The target was an ADF-H domain-containing protein from Oomycota.

Target sequence: MAEPHLKTAGVPKYIRPQEDVPTNAIAPTAEVAAAFKQLKMRRAHRFVLFKIDGAAINVDAAGPPTASFADFMHALPDSDCRYAVYDHEFLTADGRKSSKLFFVTWYFKMAYTHAKSTIRAVCDGALDVNANSKSEIEQAMGVSAGGNASDSDSDFDD

Starting minibinder sequence: SEEEEARRRRRLFRRLVRKIRRALSREAEKRYIELAAEEGIDAFIREMDRMTDEYEEEMRPLSDRQKSKLRRLLMREKMRVYEAVMRVLRALQ

A model of the two together, with the target as the first chain:
């Protein structure tokens, strides 16, 4: 004897048993945690790229500590998704070195959006950037003088 | 001619903007919430990514600037729907 329908309001036309709970288990491998720790704690990498591969998030590539911002940008694929952490170094107004960690979600797909919380639990203390173009990364990190900080709804009328 | 091609691209762009806004409207959001509740989050994710693949194919004749604008629109609207779906699914747990 099956339970007849949904637990929430808005019962659909066809009553089906509730089988699925949001438990998608795409999860980072231990190598992801290790690579992030190497970047954050030892500064052994300037950036690390991660990729969903089946049920796992794996390390895809890593840049050495001498890698430039341009090297990071070149590592991002033109039409494929990645997560990335990037250690952005800059000088403060008084001339001292500082850095900010960025967590980049590169090229939008819902699968990456949904799995993001699992890798963010491992890659903590980083500022979020969602980007579909390299100019969006540049603006978010303050690398270019950004005249085009955001789009308005009028941009879609053309 | 170049002007005729540009006019065709503009008409296609406007049509795709309207199509995306309708497909991810506030009304459609309610149906996606029901889909996720009935068939699970993975079914919702597959449908959203199938839609992206479909629109990428349809926008192929467009200029790079137009494609960039449509991708931003898709992302914005899908994030709104995703957040609504997740809010409901979390409440069911």

All structures and binding effects described here were predicted by computation, and none was measured in the laboratory.

The first mutant, M79A, probably made no real difference to predicted affinity. Met79, in binder helix 4, had rested against the target's Phe108 and Thr113, whereas the much shorter alanine kept no lasting hold on the target. That packing therefore seemed dispensable, and the starting sequence remained the working design.

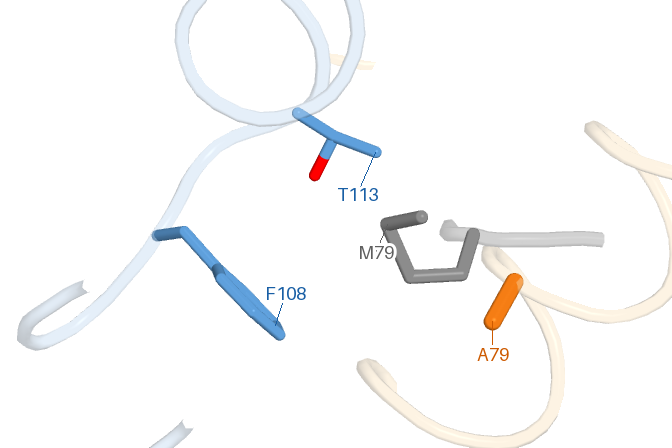
M79A beside target Phe108 and Thr113, with the old side chain in gray, the new one in orange and target residues in blue. Throughout, dashed lines are the polar contacts of just the one model drawn; the text counts only contacts that most of the models share.

Introducing E56M+R76K produced no appreciable shift in modelled binding. In helix 3, Glu56 had only grazed target Tyr107, while methionine settled against target Phe108. In helix 4, Lys76 gave up the salt bridge that arginine had made with target Asp153. The binder also moved, bringing its Lys78 into a hydrogen bond with the Phe108 backbone. Gains and losses may have cancelled, and neither mutation was kept.

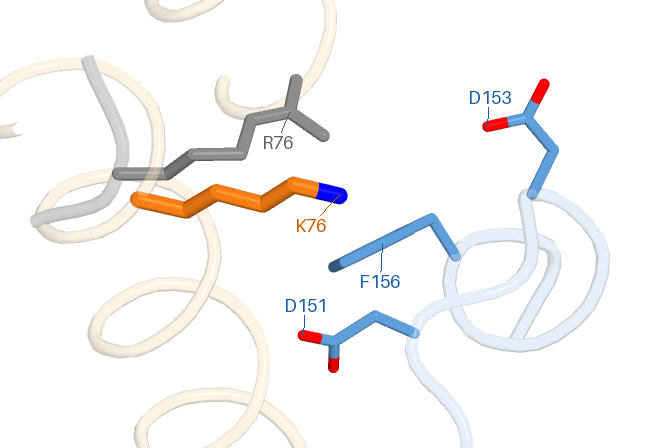
R76K with target Asp151, Asp153 and Phe156.

When F13P+Y82T was made, predicted recognition of the target deteriorated sharply. Phe13, in helix 1, had lain against target Phe156 and Asp158; proline, which tends to disrupt helices, retained neither contact. Tyr82, in helix 4, had covered target Met110, Thr113 and His114 and hydrogen-bonded to the histidine, but threonine reached only Met110. Either mutation could have contributed, and both were discarded.

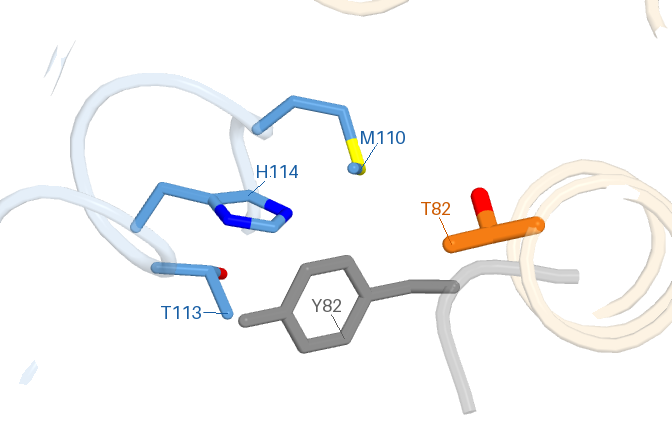
Y82T with target Met110, Thr113 and His114.

Applied to the working design, D49M strongly disfavored computed binding and was dropped. Asp49, in helix 3, had sat against target Lys109 and Met110 and formed hydrogen bonds to the backbone of Met110 and Ala111. A carboxylate readily accepts such bonds from backbone amides, a role that methionine fills poorly. The mutant could not be placed reliably on the target, suggesting that Asp49 served as an anchor.

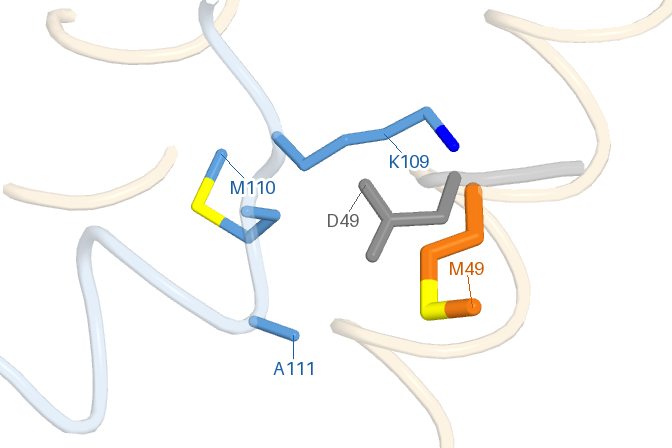
D49M laid onto the earlier design's pose, with target Lys109, Met110 and Ala111.

For Y82L, the prediction pointed to a large loss in affinity. Leucine preserved the contact with target Met110 but lost Thr113 and His114, including the hydrogen bond. As the binder shifted, its Ile41 and Met86 also parted from His114. A hydrophobic side chain alone thus appeared insufficient: like threonine, leucine lacked the reach of the tyrosine ring and its terminal hydroxyl. Tyr82 was retained.

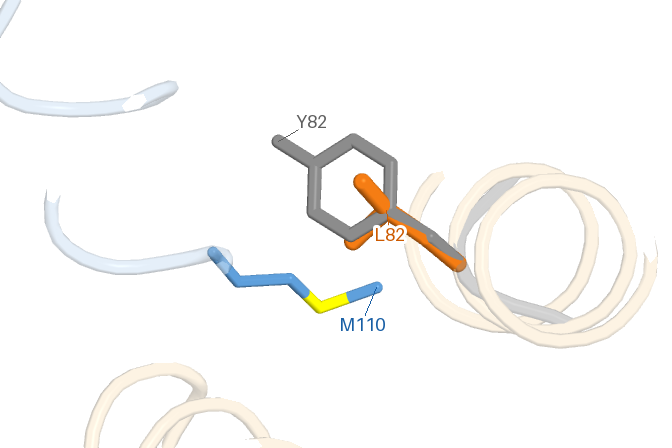
Y82L beside target Met110, with the old binder laid onto the new pose.

Introducing I41V+D49S brought a steep decline in predicted binding, and the pair was rejected. Both helix 3 side chains became shorter, one where Ile41 had met target His114 and the other where Asp49 had bonded to the target backbone. No dependable arrangement of the complex emerged. Serine can form hydrogen bonds but lacks the reach and charge of aspartate, so the result fitted an anchoring role for Asp49, although I41V may have shared the blame.

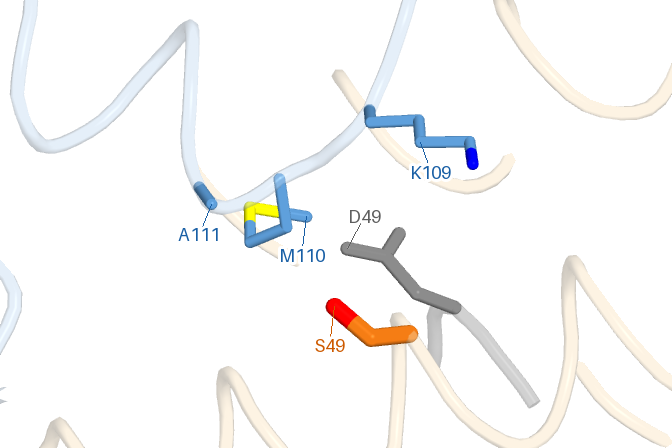
D49S with target Lys109, Met110 and Ala111.

Once I45F was made, modelled recognition deteriorated. Ile45, in helix 3, had nestled against target Met110, Ala111 and His114. Phenylalanine lost Ala111, and the binder shifted, separating its Asp49 from the packing against Met110 and its Ile41 from His114. New hydrogen bonds to target Ser79 and the backbone of Asp78 did not make up the difference. The ring was probably too bulky for this site, and isoleucine stayed.

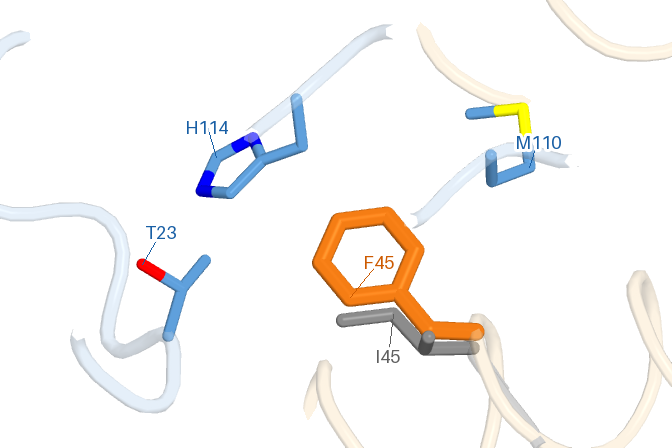
I45F with target Thr23, Met110 and His114, the old binder laid onto the new pose.

In the working design, I45R+E56D heavily disfavored predicted binding and was not adopted. The mutant had no trustworthy placement from which to read new contacts. Putting a long, charged arginine against the nonpolar target residues Met110 and Ala111 was a plausible cause, since binder Glu56 had only brushed target Tyr107, but the mutations were not tested separately.

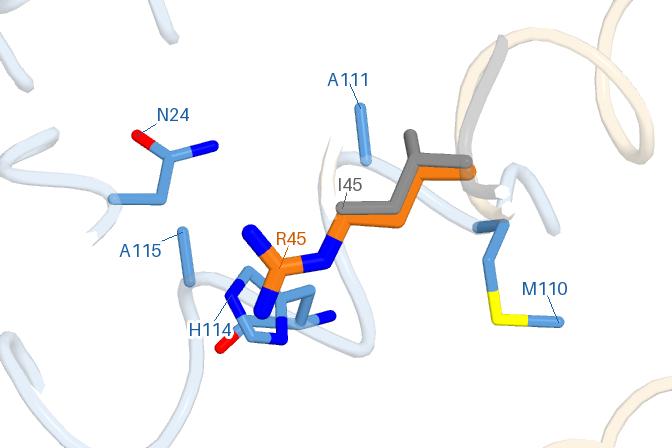
I45R laid onto the earlier design's pose, with target Asn24, Met110, Ala111, His114 and Ala115.

The reading for K78Q was a probable gain in computed affinity. This helix 4 position lay against target Phe108 both before and after the mutation, so its contacts did not explain the gain. Neutral glutamine may have been easier than charged lysine to bury beside the ring, or the accompanying shift of the binder may have helped. This mutant became the working design.

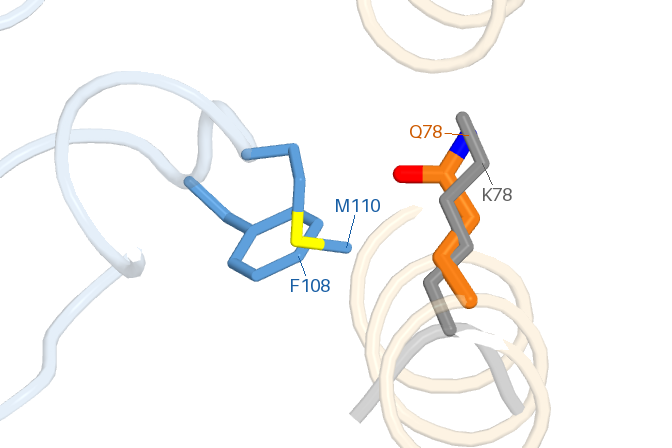
K78Q with target Phe108 and Met110.

Introducing F13I+I45V left predicted binding essentially where it was. Binder Ile13 still met target Phe156, though no longer Asp158, and Val45 preserved the packing against target Met110, Ala111 and His114. Elsewhere, binder Lys69 gained a salt bridge to target Asp155, while binder Arg76 lost a hydrogen bond to the backbone of Asp151. Smaller hydrophobic side chains seemed tolerable at both sites, but neither was carried forward.

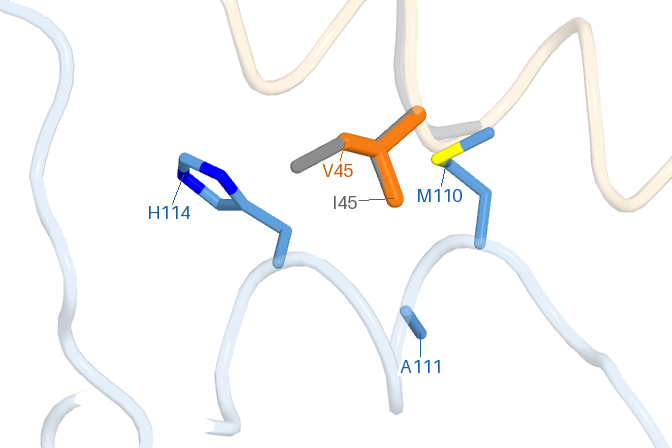
I45V with target Met110, Ala111 and His114, the old binder laid onto the new pose.

With R65H+Q93W in place, modelled recognition continued much as before. Histidine in helix 4 gave up the salt bridge between Arg65 and target Asp158, which suggested that this pairing was not essential. At the binder's C-terminus, neither glutamine nor tryptophan engaged the target consistently. The working design was unchanged.

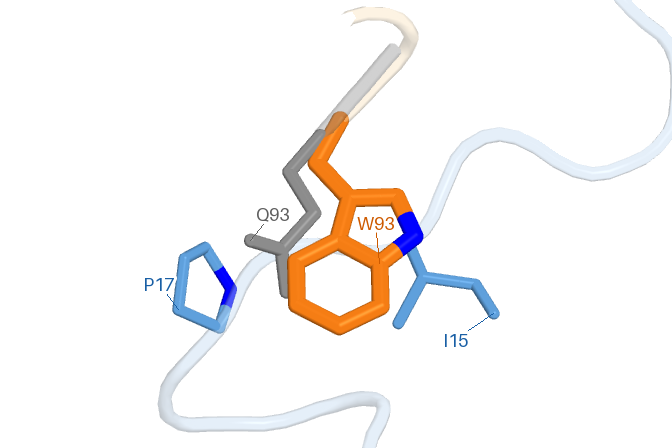
Q93W with target Ile15 and Pro17, the old binder laid onto the new pose.

Applied to the working design, S68N+M75R favored predicted binding, and both helix 4 mutations were kept. Arg75 maintained the contact that methionine had made with target Phe108 and added a salt bridge to target Glu136. Arginine suits such a site because its hydrocarbon stem can lie along a ring while its charged tip reaches a carboxylate. Ser68 had only skimmed target Ser133, and Asn68 touched Asn132 and Ser133 just as lightly. Binder Lys69 also gained a salt bridge to target Asp158. Arg75 seemed the likelier contributor, although it was not tested alone.

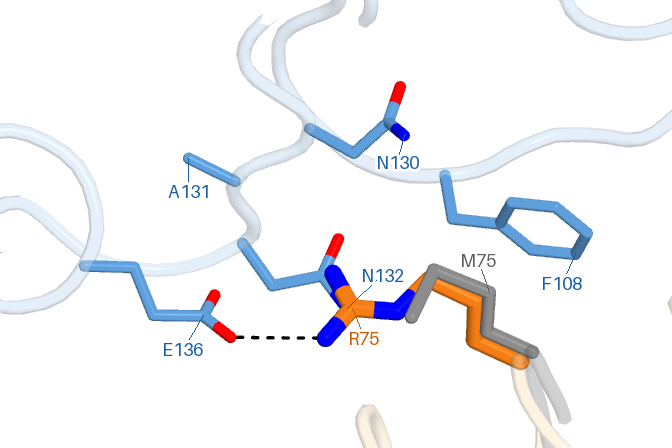
M75R with target Phe108, Asn130, Ala131, Asn132 and Glu136.

For F13Y+D42L, the prediction indicated a loss in affinity. Tyr13 made only glancing contact with target Phe156 and Asp158, where phenylalanine had packed. Binder Val17 and Lys69 also lost Phe156, and binder Arg21 lost its salt bridge to target Asp153. In helix 3, Leu42 met target Ile26, whereas aspartate had scarcely reached Asn24. The added hydroxyl may have unsettled the cluster around Phe156, but Leu42 could also have moved the binder. Both were set aside.

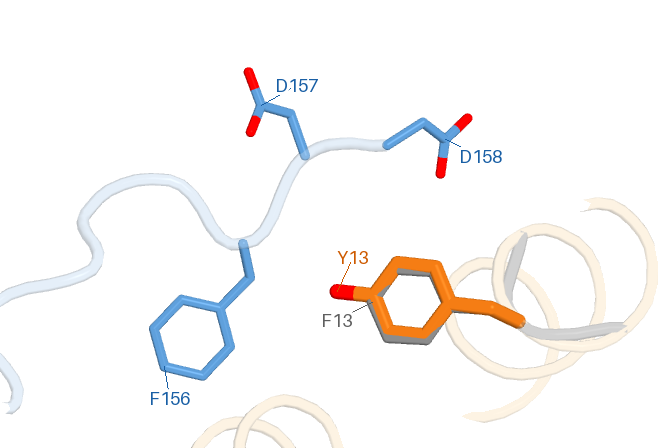
F13Y with target Phe156, Asp157 and Asp158, the old binder laid onto the new pose.

Introducing L73Y+Q78M gave no clear change in computed binding. These helix 4 positions kept their target partners, Phe156 for Tyr73 and Phe108 for Met78. Binder Arg75 gained a hydrogen bond to target Asn132, perhaps offset by losses that included the salt bridge from binder Arg21 to Asp153. Neither mutation was retained.

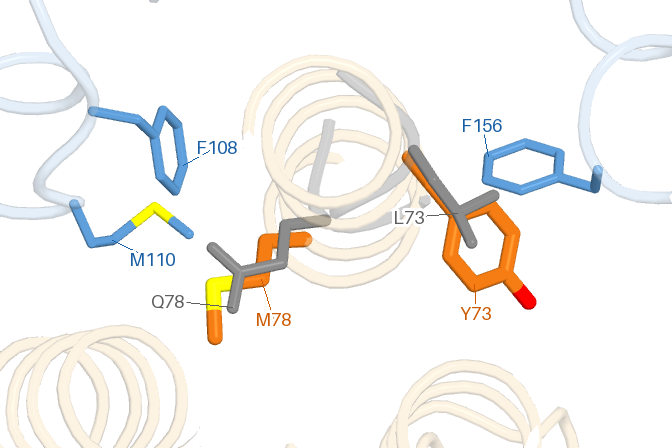
L73Y+Q78M with target Phe108, Met110 and Phe156.

When N68S+Q78M was made, predicted recognition remained about the same, and the working design stood. The restored Ser68 lightly brushed target Ser133, and Met78 lay against target Phe108 as glutamine had. Unless the effects cancelled, Asn68 contributed little and position 78 accepted either uncharged side chain.

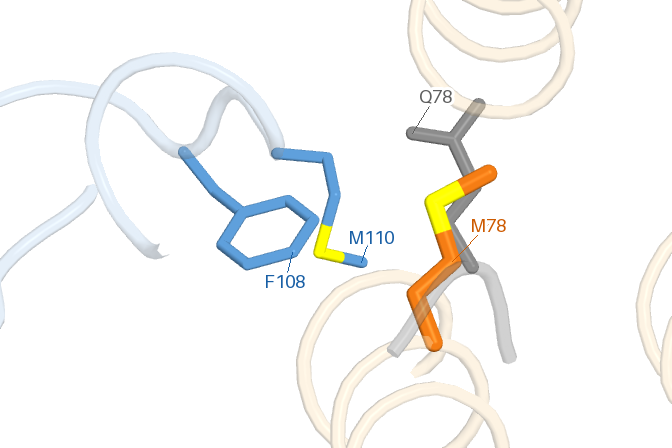
Q78M with target Phe108 and Met110.

The best design overall carried S68N+M75R+K78Q. It was predicted to bind far better than the starting design, and its interface was modelled with confidence.

Final sequence: SEEEEARRRRRLFRRLVRKIRRALSREAEKRYIELAAEEGIDAFIREMDRMTDEYEEEMRPLSDRQKNKLRRLLRREQMRVYEAVMRVLRALQ

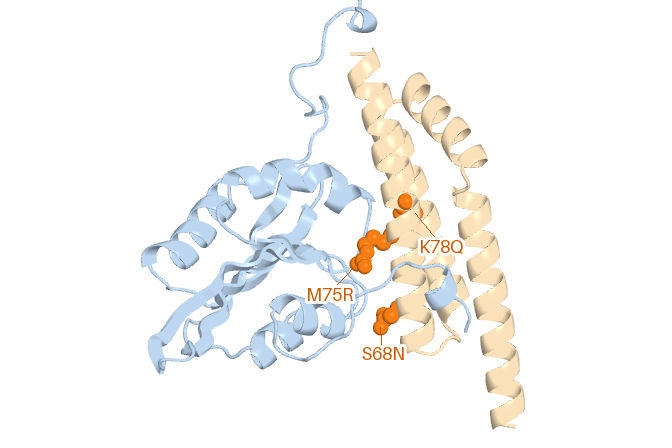
The final complex, with the target in pale blue, the binder in pale orange and side chains that differ from the start as orange spheres.

Taken together, the predictions favored a binder anchored on the target stretch from Phe108 to His114. Its clearest needs were Asp49, hydrogen-bonded to the backbone of target Met110 and Ala111, and Tyr82, spanning Met110 to His114 and bonding to the histidine. Binder position 45 suited a compact, branched hydrophobic residue, isoleucine or apparently valine. Around target Phe108, the favored design had an uncharged residue at position 78 and an arginine at position 75 that also reached target Glu136. Target Phe156 offered a further patch for the binder's nonpolar Phe13, Val17 and Leu73, with basic binder residues pairing with the nearby target Asp153 and Asp158.

The predictions argued against replacing Asp49 or Tyr82 and against a bulky ring at position 45. Less certainly, because these mutations came in pairs, they also disfavored a charge at position 45 and proline or tyrosine at position 13.